# Substitutions in a minibinder against a tetratricopeptide repeat protein

The target is the Tetratrico peptide repeat group 5 domain-containing protein from Candidatus Kaiserbacteria.

Target sequence: MTHDAAFYFANLGADVSRCITAAKQGNETRYEDSLARAYRTLGKLHKAARPEAYEEGLLMLRGLALARATPEALVSFQSSLDSLIGTFSVRLIA

Starting minibinder: SEEDEGLSPEELAFRKGERITREVMEFYSDMVEAARRKNGGPKTPAEAAEIAAAVAAKIDELAAQ

Modelled complex:
Amino acid sequence: MTHDAAFYFANLGADVSRCITAAKQGNETRYEDSLARAYRTLGKLHKAARPEAYEEGLLMLRGLALARATPEALVSFQSSLDSLIGTFSVRLIA
Amino acid sequence: SEEDEGLSPEELAFRKGERITREVMEFYSDMVEAARRKNGGPKTPAEAAEIAAAVAAKIDELAAQ
């Protein structure tokens, strides 16, 4: 039913990763579908009542939007996202 | 709205997060649909970039409120 913030943060990261892949492929339909799911996951993350996780999730979506500017920005953001998910997810579980 | 009246600082912060989440999602959906309606088809790559930039700006705007 309801999951904790770590679960929804990981799901949000997966949704954003799918957005990046779709954008790199020029697949706008898949990008839009994945982004819609990301926003719904952000809502669930917010309700999990871990403000720091929600704020990081909001920054993640902001970063994704800015990364759409160039292919180089997408690649850079993907690296940052992988690092963020690994580091921040440990903090949420611990 | 009047629903904010009398709330604790914690409740106000929570409500702000709910509002931001809802409004960003609605803003993105509205922009995509407007582009589709204008084109009679899918948004262009230029429109996709513009919408992405607008979403980032919208997040900043809402977070500052």
């Amino acid at each position: 039913m309801t999951h904790d913030a770590a679960f929804y943060f990981a799901n949000l990261g997966a949704d954003v990763s799918r957005c990046i892949t779709a954008a790199k492929q020029g697949n706008e339909t898949r990008y839009e579908d994945s982004l819609a799911r990301a926003y719904r996951t952000l809502g669930k993350l917010h309700k999990a009542a871990r403000p720091e996780a929600y704020e990081e999730g909001l920054l993640m979506l902001r970063g994704l939007a800015l990364a759409r500017a160039t292919p180089e920005a997408l690649v850079s953001f993907q690296s940052s996202l992988d690092s963020l998910i690994g580091t921040f997810s440990v903090r949420l579980i611990a | 709205s009047e629903e904010d009246e009398g709330l604790s600082p914690e409740e106000l912060a929570f409500r702000k997060g709910e509002r931001i989440t809802r409004e960003v999602m609605e803003f993105y959906s509205d922009m995509v649909e407007a582009a589709r309606r204008k084109n009679g088809g899918p948004k262009t790559p230029a429109e996709a970039a513009e919408i992405a930039a607008a979403v980032a700006a919208k997040i900043d705007e809402l977070a500052a409120q």

All structures and binding outcomes described here are computed predictions, not measurements.

## 1. V55A/D60E

The starting design serves as the reference, the best design so far, on which each round is built and against which it is judged. V55A/D60E shortens binder Val55, which rests on target Ala65, and lengthens binder Asp60, which forms a salt bridge with target Arg62. The calculation disfavors the pair. No reliable binding pose emerges, and lost packing cannot be distinguished from a disturbed salt bridge.

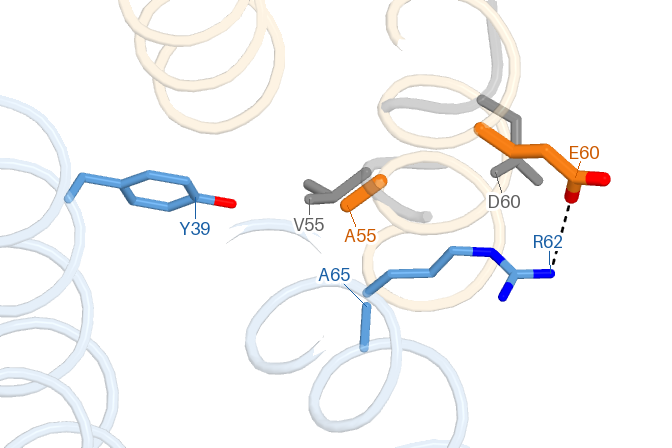
V55A/D60E near target Tyr39, Arg62 and Ala65, with old side chains in gray, new ones in orange and target residues in blue. Only one of the repeated predictions is pictured each time, with dashes for its possible hydrogen bonds; some don't hold up in repeat predictions, and the text doesn't count them.

## 2. A52K

Ala52, on the binder's second helix, lies against target Ala65 and Arg68. With A52K, predicted affinity falls. The variant cannot be placed with confidence, but repulsion between the lysine and target Arg68 is a plausible cause.

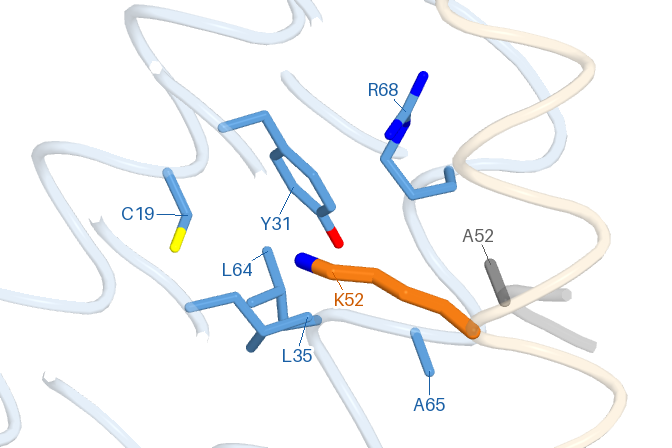
A52K, superimposed on the reference pose, near target Tyr31, Ala65 and Arg68.

## 3. G17T/V55F

G17T/V55F enlarges binder Gly17, whose backbone hydrogen-bonds to target Tyr54, and binder Val55, beside target Ala65. The variant comes out behind in the prediction. Its contacts are uncertain, although either larger side chain could hold the helices away from the target.

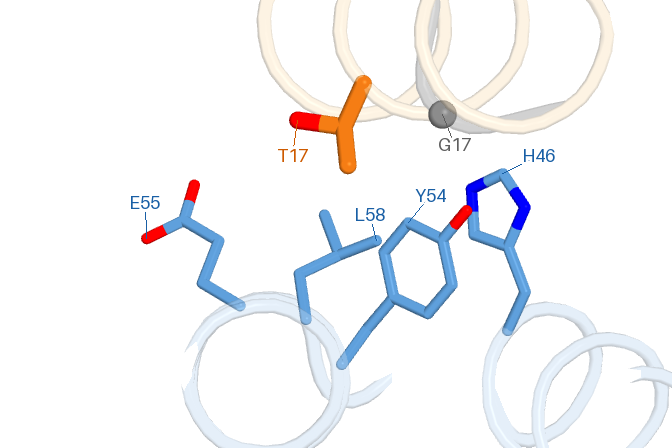
G17T with target His46, Tyr54, Glu55 and Leu58.

## 4. V55S/D60E

V55S/D60E puts serine in place of the valine touching target Ala65 and extends the acid paired with target Arg62. The modelled interaction gets weaker, with no well-defined pose. A hydroxyl may suit the nonpolar contact poorly, but D60E, shared with round 1, could equally account for both results.

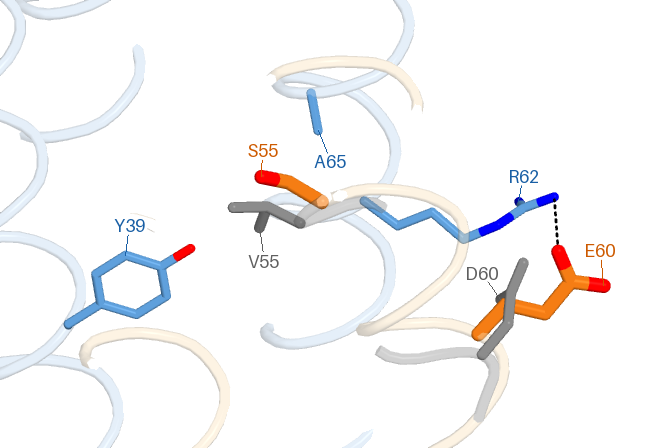
V55S/D60E with target Tyr39, Arg62 and Ala65.

## 5. R36K/K43L

Binder Arg36 forms a salt bridge with target Glu32, while Lys43, in the binder's loop, pairs with target Glu28 and Glu32. R36K/K43L leaves predicted affinity about the same and is not retained. Lys36 preserves its bridge, whereas Leu43 only grazes the two glutamates. The loop's ion pairs therefore appear dispensable, perhaps because water competes for these charges.

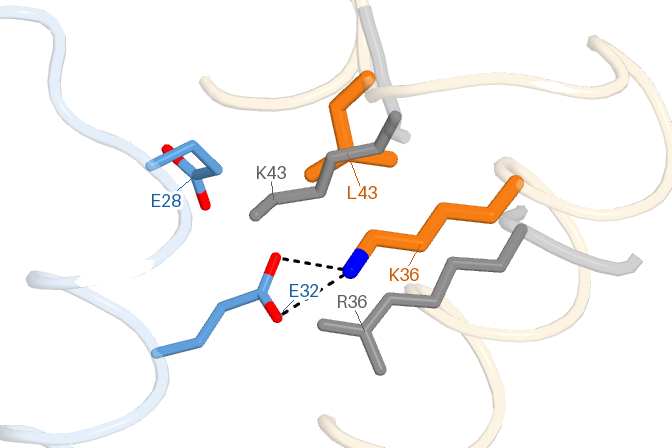
R36K/K43L beside target Glu28 and Glu32.

## 6. F14L

Phe14, on the binder's first helix, lies against target His46 and Lys47 and shares a backbone hydrogen bond with His46. F14L is predicted to destabilize the complex. No dependable pose results. Since leucine is also hydrophobic, the site probably benefits from the broad, flat surface of the ring.

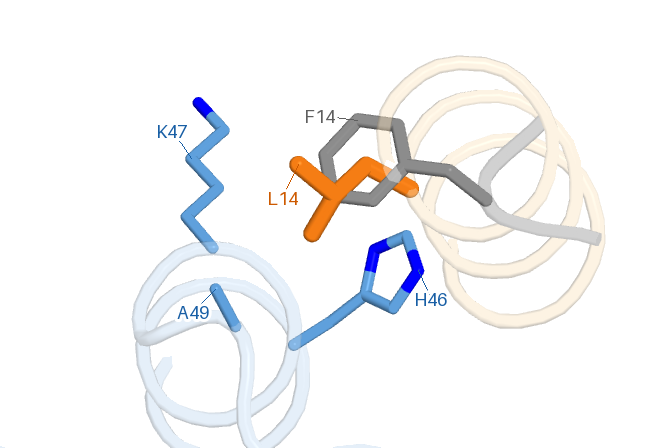
F14L near target His46, Lys47 and Ala49.

## 7. E18Q/I20K

E18Q/I20K neutralizes binder Glu18, which contacts target His46, and puts a charge in place of binder Ile20, which touches target Leu58. Predicted affinity falls, and the binding geometry becomes uncertain. Burying lysine against leucine would be costly, though the glutamine may also contribute.

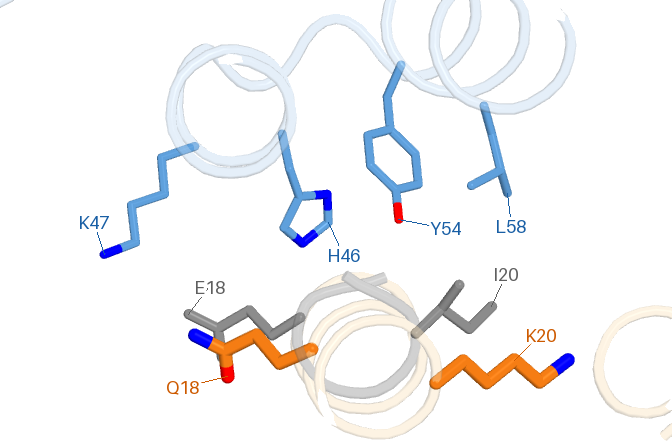
E18Q/I20K, overlaid on the reference pose, with target His46, Lys47, Tyr54 and Leu58.

## 8. F14R/G17L

F14R/G17L replaces the binder's ring beside target His46 and Lys47, along with its glycine at target Tyr54. This combination is disfavored by the calculation and yields no trustworthy pose. Arginine might repel target Lys47, and leucine might crowd target Tyr54; the effects are not separated.

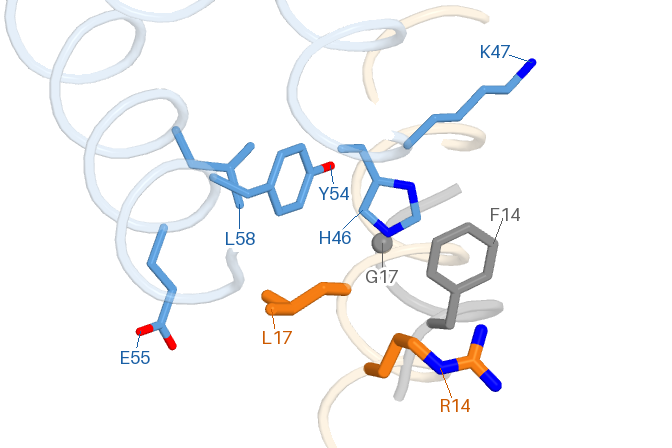
F14R/G17L among target His46, Lys47, Tyr54, Glu55 and Leu58.

## 9. G17V/T21H

Binder Gly17 and Thr21 both hydrogen-bond to target Tyr54, and Thr21 also touches target Leu42. Under G17V/T21H the modelled interaction gets weaker, so the starting design remains the reference. The new contacts are unresolved. Crowding would fit all three replacements of Gly17, but each comes with a second substitution.

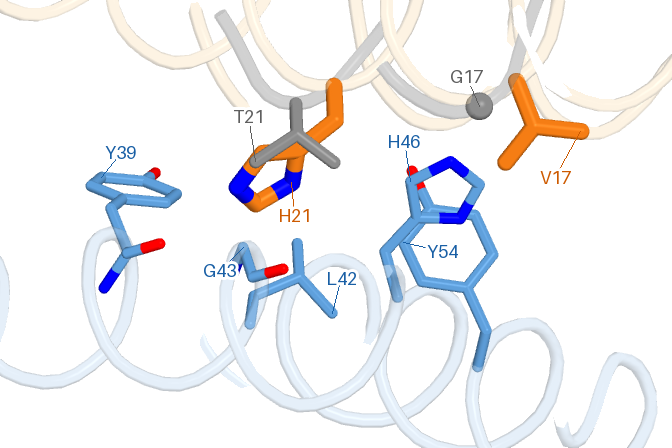
G17V/T21H, placed on the reference pose, near target Leu42, His46 and Tyr54.

## 10. A49K/A63R

A49K/A63R introduces long, basic side chains at two alanines of the binder's second helix, neither in steady contact with the target. Predicted affinity rises sharply, and the variant becomes the reference. Arg63 forms a salt bridge with target Glu55 and lies along target Leu58 and Leu59, while Lys49 merely brushes target Arg68 and Ala69. Arginine suits such a mixed surface, offering methylene groups to the leucines and a charged tip to the acid. The contacts suggest a larger role for Arg63, although this round does not isolate it.

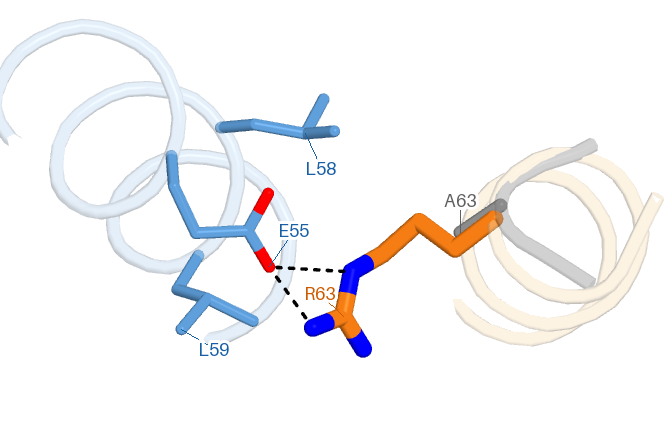
A63R with target Glu55, Leu58 and Leu59.

## 11. Y28K/D60E

In the new reference, binder Tyr28 rests on target Leu35, and binder Asp60 still pairs with target Arg62. Y28K/D60E comes out far behind in the prediction, without a credible pose. Loss of aromatic packing is one possible cause; another is that the longer acid fits the salt bridge poorly.

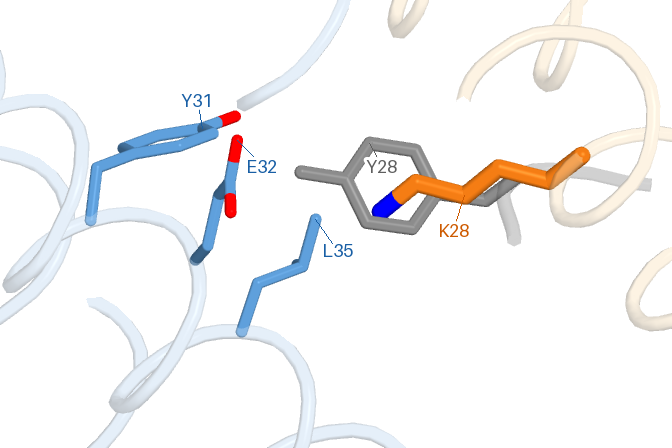
Y28K, superimposed on the reference pose, beside target Tyr31, Glu32 and Leu35.

## 12. V55F

V55F alone enlarges the binder valine that meets target Ala65. The calculation strongly disfavors it. Although the variant has no settled pose, the likely explanation is that a phenyl ring needs more room than these closely packed helices provide.

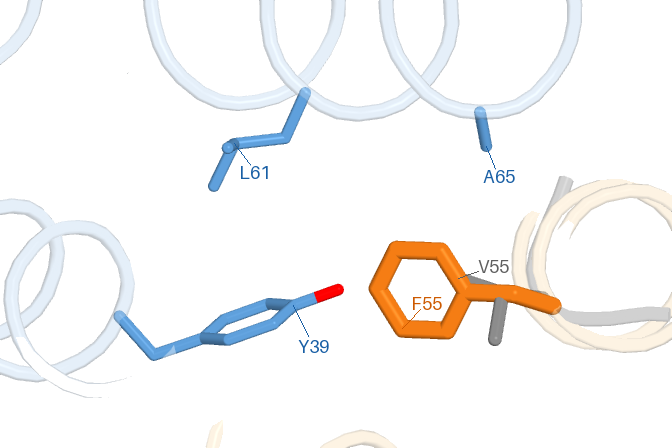
V55F, overlaid on the reference pose, with target Tyr39, Leu61 and Ala65.

## 13. A52E

A52E places an acid where binder Ala52 touches target Ala65 and Arg68. The modelled interaction is essentially unchanged, and the reference stands. Glu52 keeps both contacts and adds packing and a hydrogen bond with target Tyr31. Elsewhere, binder Lys43 and Val55 lose their packing against target Glu28 and Ala65, respectively, which may offset the gain. Comparison with round 2 suggests that charge matters more than length here.

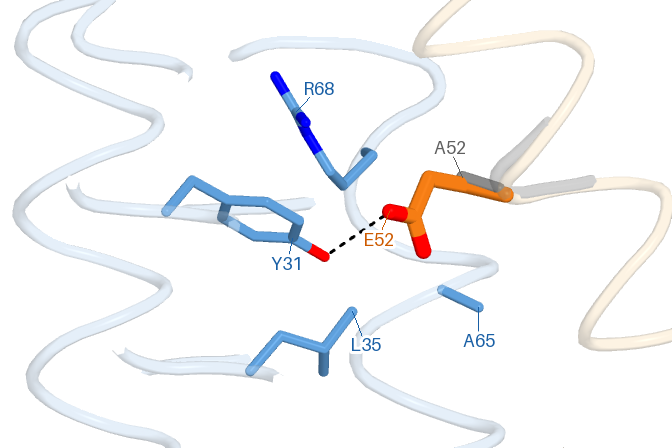
A52E among target Tyr31, Leu35, Ala65 and Arg68.

## 14. A48L

Binder Ala48 makes only glancing contact with target Glu28 and Arg68. A48L is predicted to destabilize the complex severely. No reliable pose is obtained, and the alanine's sparse contacts do not explain so large an effect.

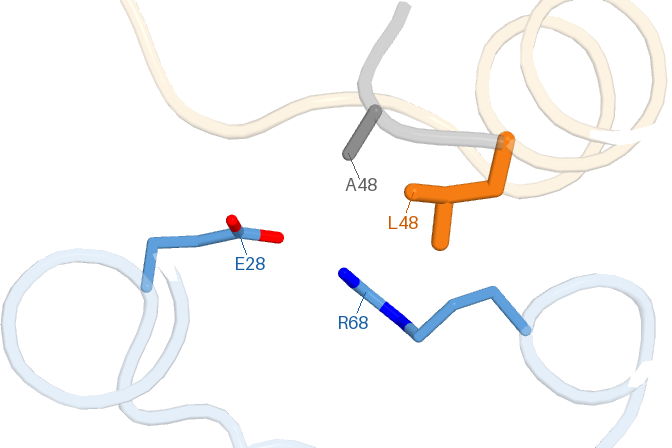
A48L near target Glu28 and Arg68.

## 15. R36K/K49A

R36K/K49A changes the binder arginine paired with target Glu32 and removes the lysine that skims target Arg68 and Ala69. The pair is favored by the calculation and becomes the reference. Lys36 maintains the salt bridge, Ala49 lightly touches target Arg68, and binder Lys43 loses its packing against target Glu28. These contacts offer no clear reason for the gain, but Lys49 is evidently unnecessary for keeping the advantage of round 10.

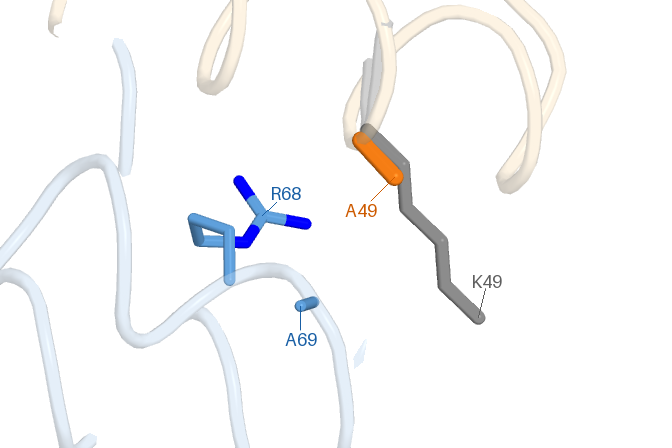
K49A beside target Arg68 and Ala69.

## 16. K43T

K43T shortens and neutralizes the binder's loop lysine, which bridges to target Glu28 and Glu32. The variant comes out about level in the prediction and is not carried forward. Thr43 hydrogen-bonds to target Glu32, while binder Val55 loses its contact with target Ala65. As in round 5, a positive charge at this loop position seems optional.

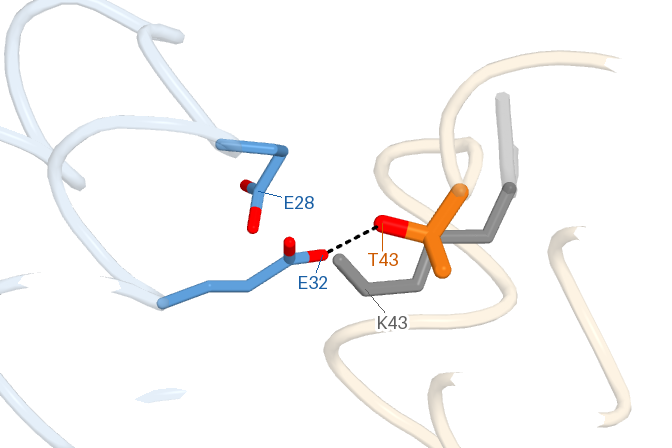
K43T with target Glu28 and Glu32.

## 17. A52S/R63M

A52S/R63M alters binder Ala52, next to target Ala65 and Arg68, and binder Arg63, which engages target Glu55, Leu58 and Leu59. Predicted affinity falls steeply. Both new residues keep the same neighbors, and binder Lys43 regains its packing against target Glu28, but methionine cannot form the salt bridge to target Glu55. That loss is the likeliest cause, although an effect of the serine is not excluded.

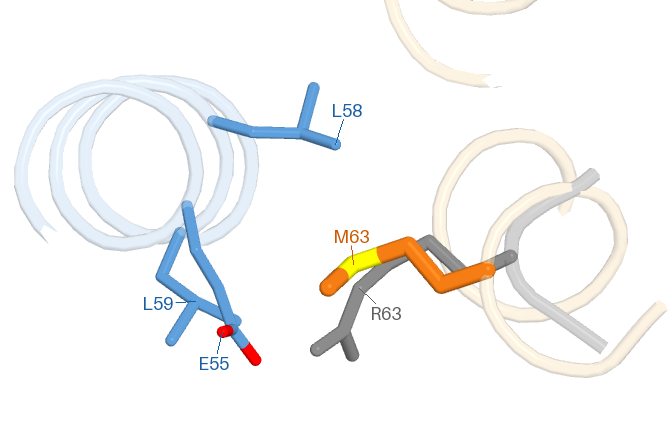
R63M against target Glu55, Leu58 and Leu59.

## 18. M25Y

Met25, on the binder's first helix, lies against target Tyr39. With M25Y the modelled interaction gets stronger, and this variant takes over as the reference. Tyr25 retains that contact and also reaches target Ala36. Its rigid ring probably covers this stretch of target helix more fully than the flexible methionine does.

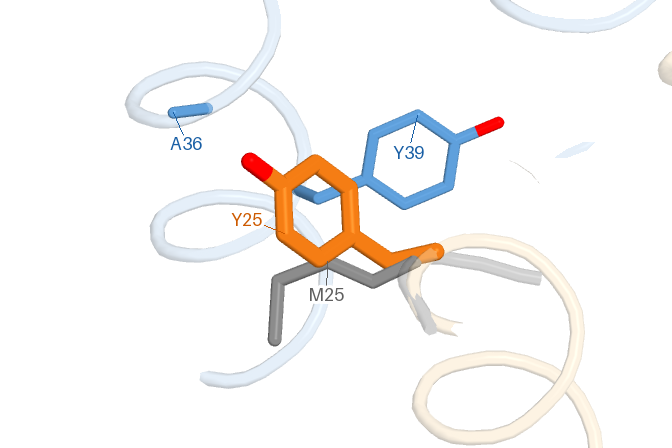
M25Y with target Ala36 and Tyr39.

## 19. Y25L/R63L

Y25L/R63L substitutes leucine for both the binder tyrosine covering target Ala36 and Tyr39 and the binder arginine spanning target Glu55, Leu58 and Leu59. The calculation heavily disfavors the pair, leaving the reference unchanged. No convincing pose remains. Leucine supplies neither a ring nor a charge, so both losses may contribute.

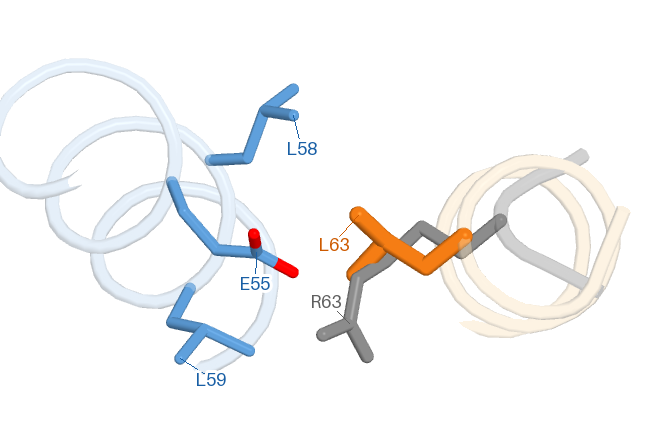
R63L near target Glu55, Leu58 and Leu59.

## The resulting design and the target's preferences

The best design overall is that of round 18. It differs from the start by M25Y/R36K/A63R, comes out far ahead of it in the prediction, and has a confidently modelled interface.

Final sequence: SEEDEGLSPEELAFRKGERITREVYEFYSDMVEAAKRKNGGPKTPAEAAEIAAAVAAKIDELRAQ

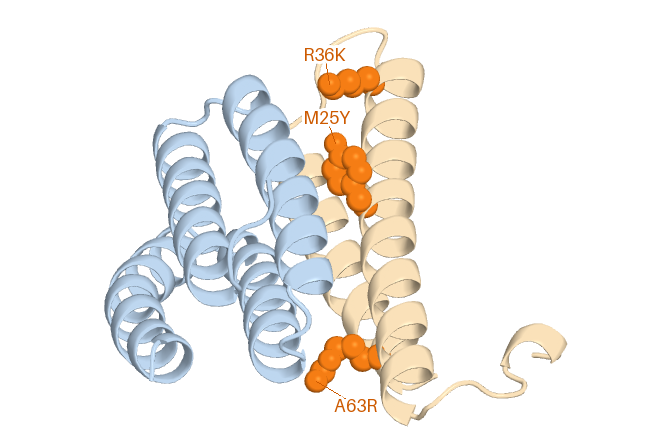
The whole final complex, with the target in pale blue, the binder in pale orange and the side chains of M25Y/R36K/A63R as orange spheres.

Along the binder's first helix, the predictions favor aromatic side chains at position 14, against target His46 and Lys47, and at position 25, against target Ala36 and Tyr39. Single substitutions support both preferences. Paired substitutions argue less directly for keeping binder Gly17 and Thr21 as compact hydrogen-bonding partners of target Tyr54, and binder Ile20 and Tyr28 as hydrophobic cover for target Leu58 and Leu35. Either lysine or arginine at binder position 36 can pair with target Glu32.

On the second helix, the predictions favor arginine at position 63, where it combines a salt bridge to target Glu55 with packing on target Leu58 and Leu59, although it is never varied alone. Binder Val55, Ala56 and Ile59 provide nonpolar contacts with target Leu58, Arg62, Ala65 and Leu66, while binder Asp60 pairs with target Arg62. Binder position 52 accepts alanine or glutamate, and loop position 43 tolerates loss of its charge.

The calculations argue against lysine at binder position 52, leucine at 14 or 48, and phenylalanine at 55. Every variant that enlarges Gly17, lengthens Asp60 or neutralizes Arg63 is also disfavored, though always in combination with another substitution.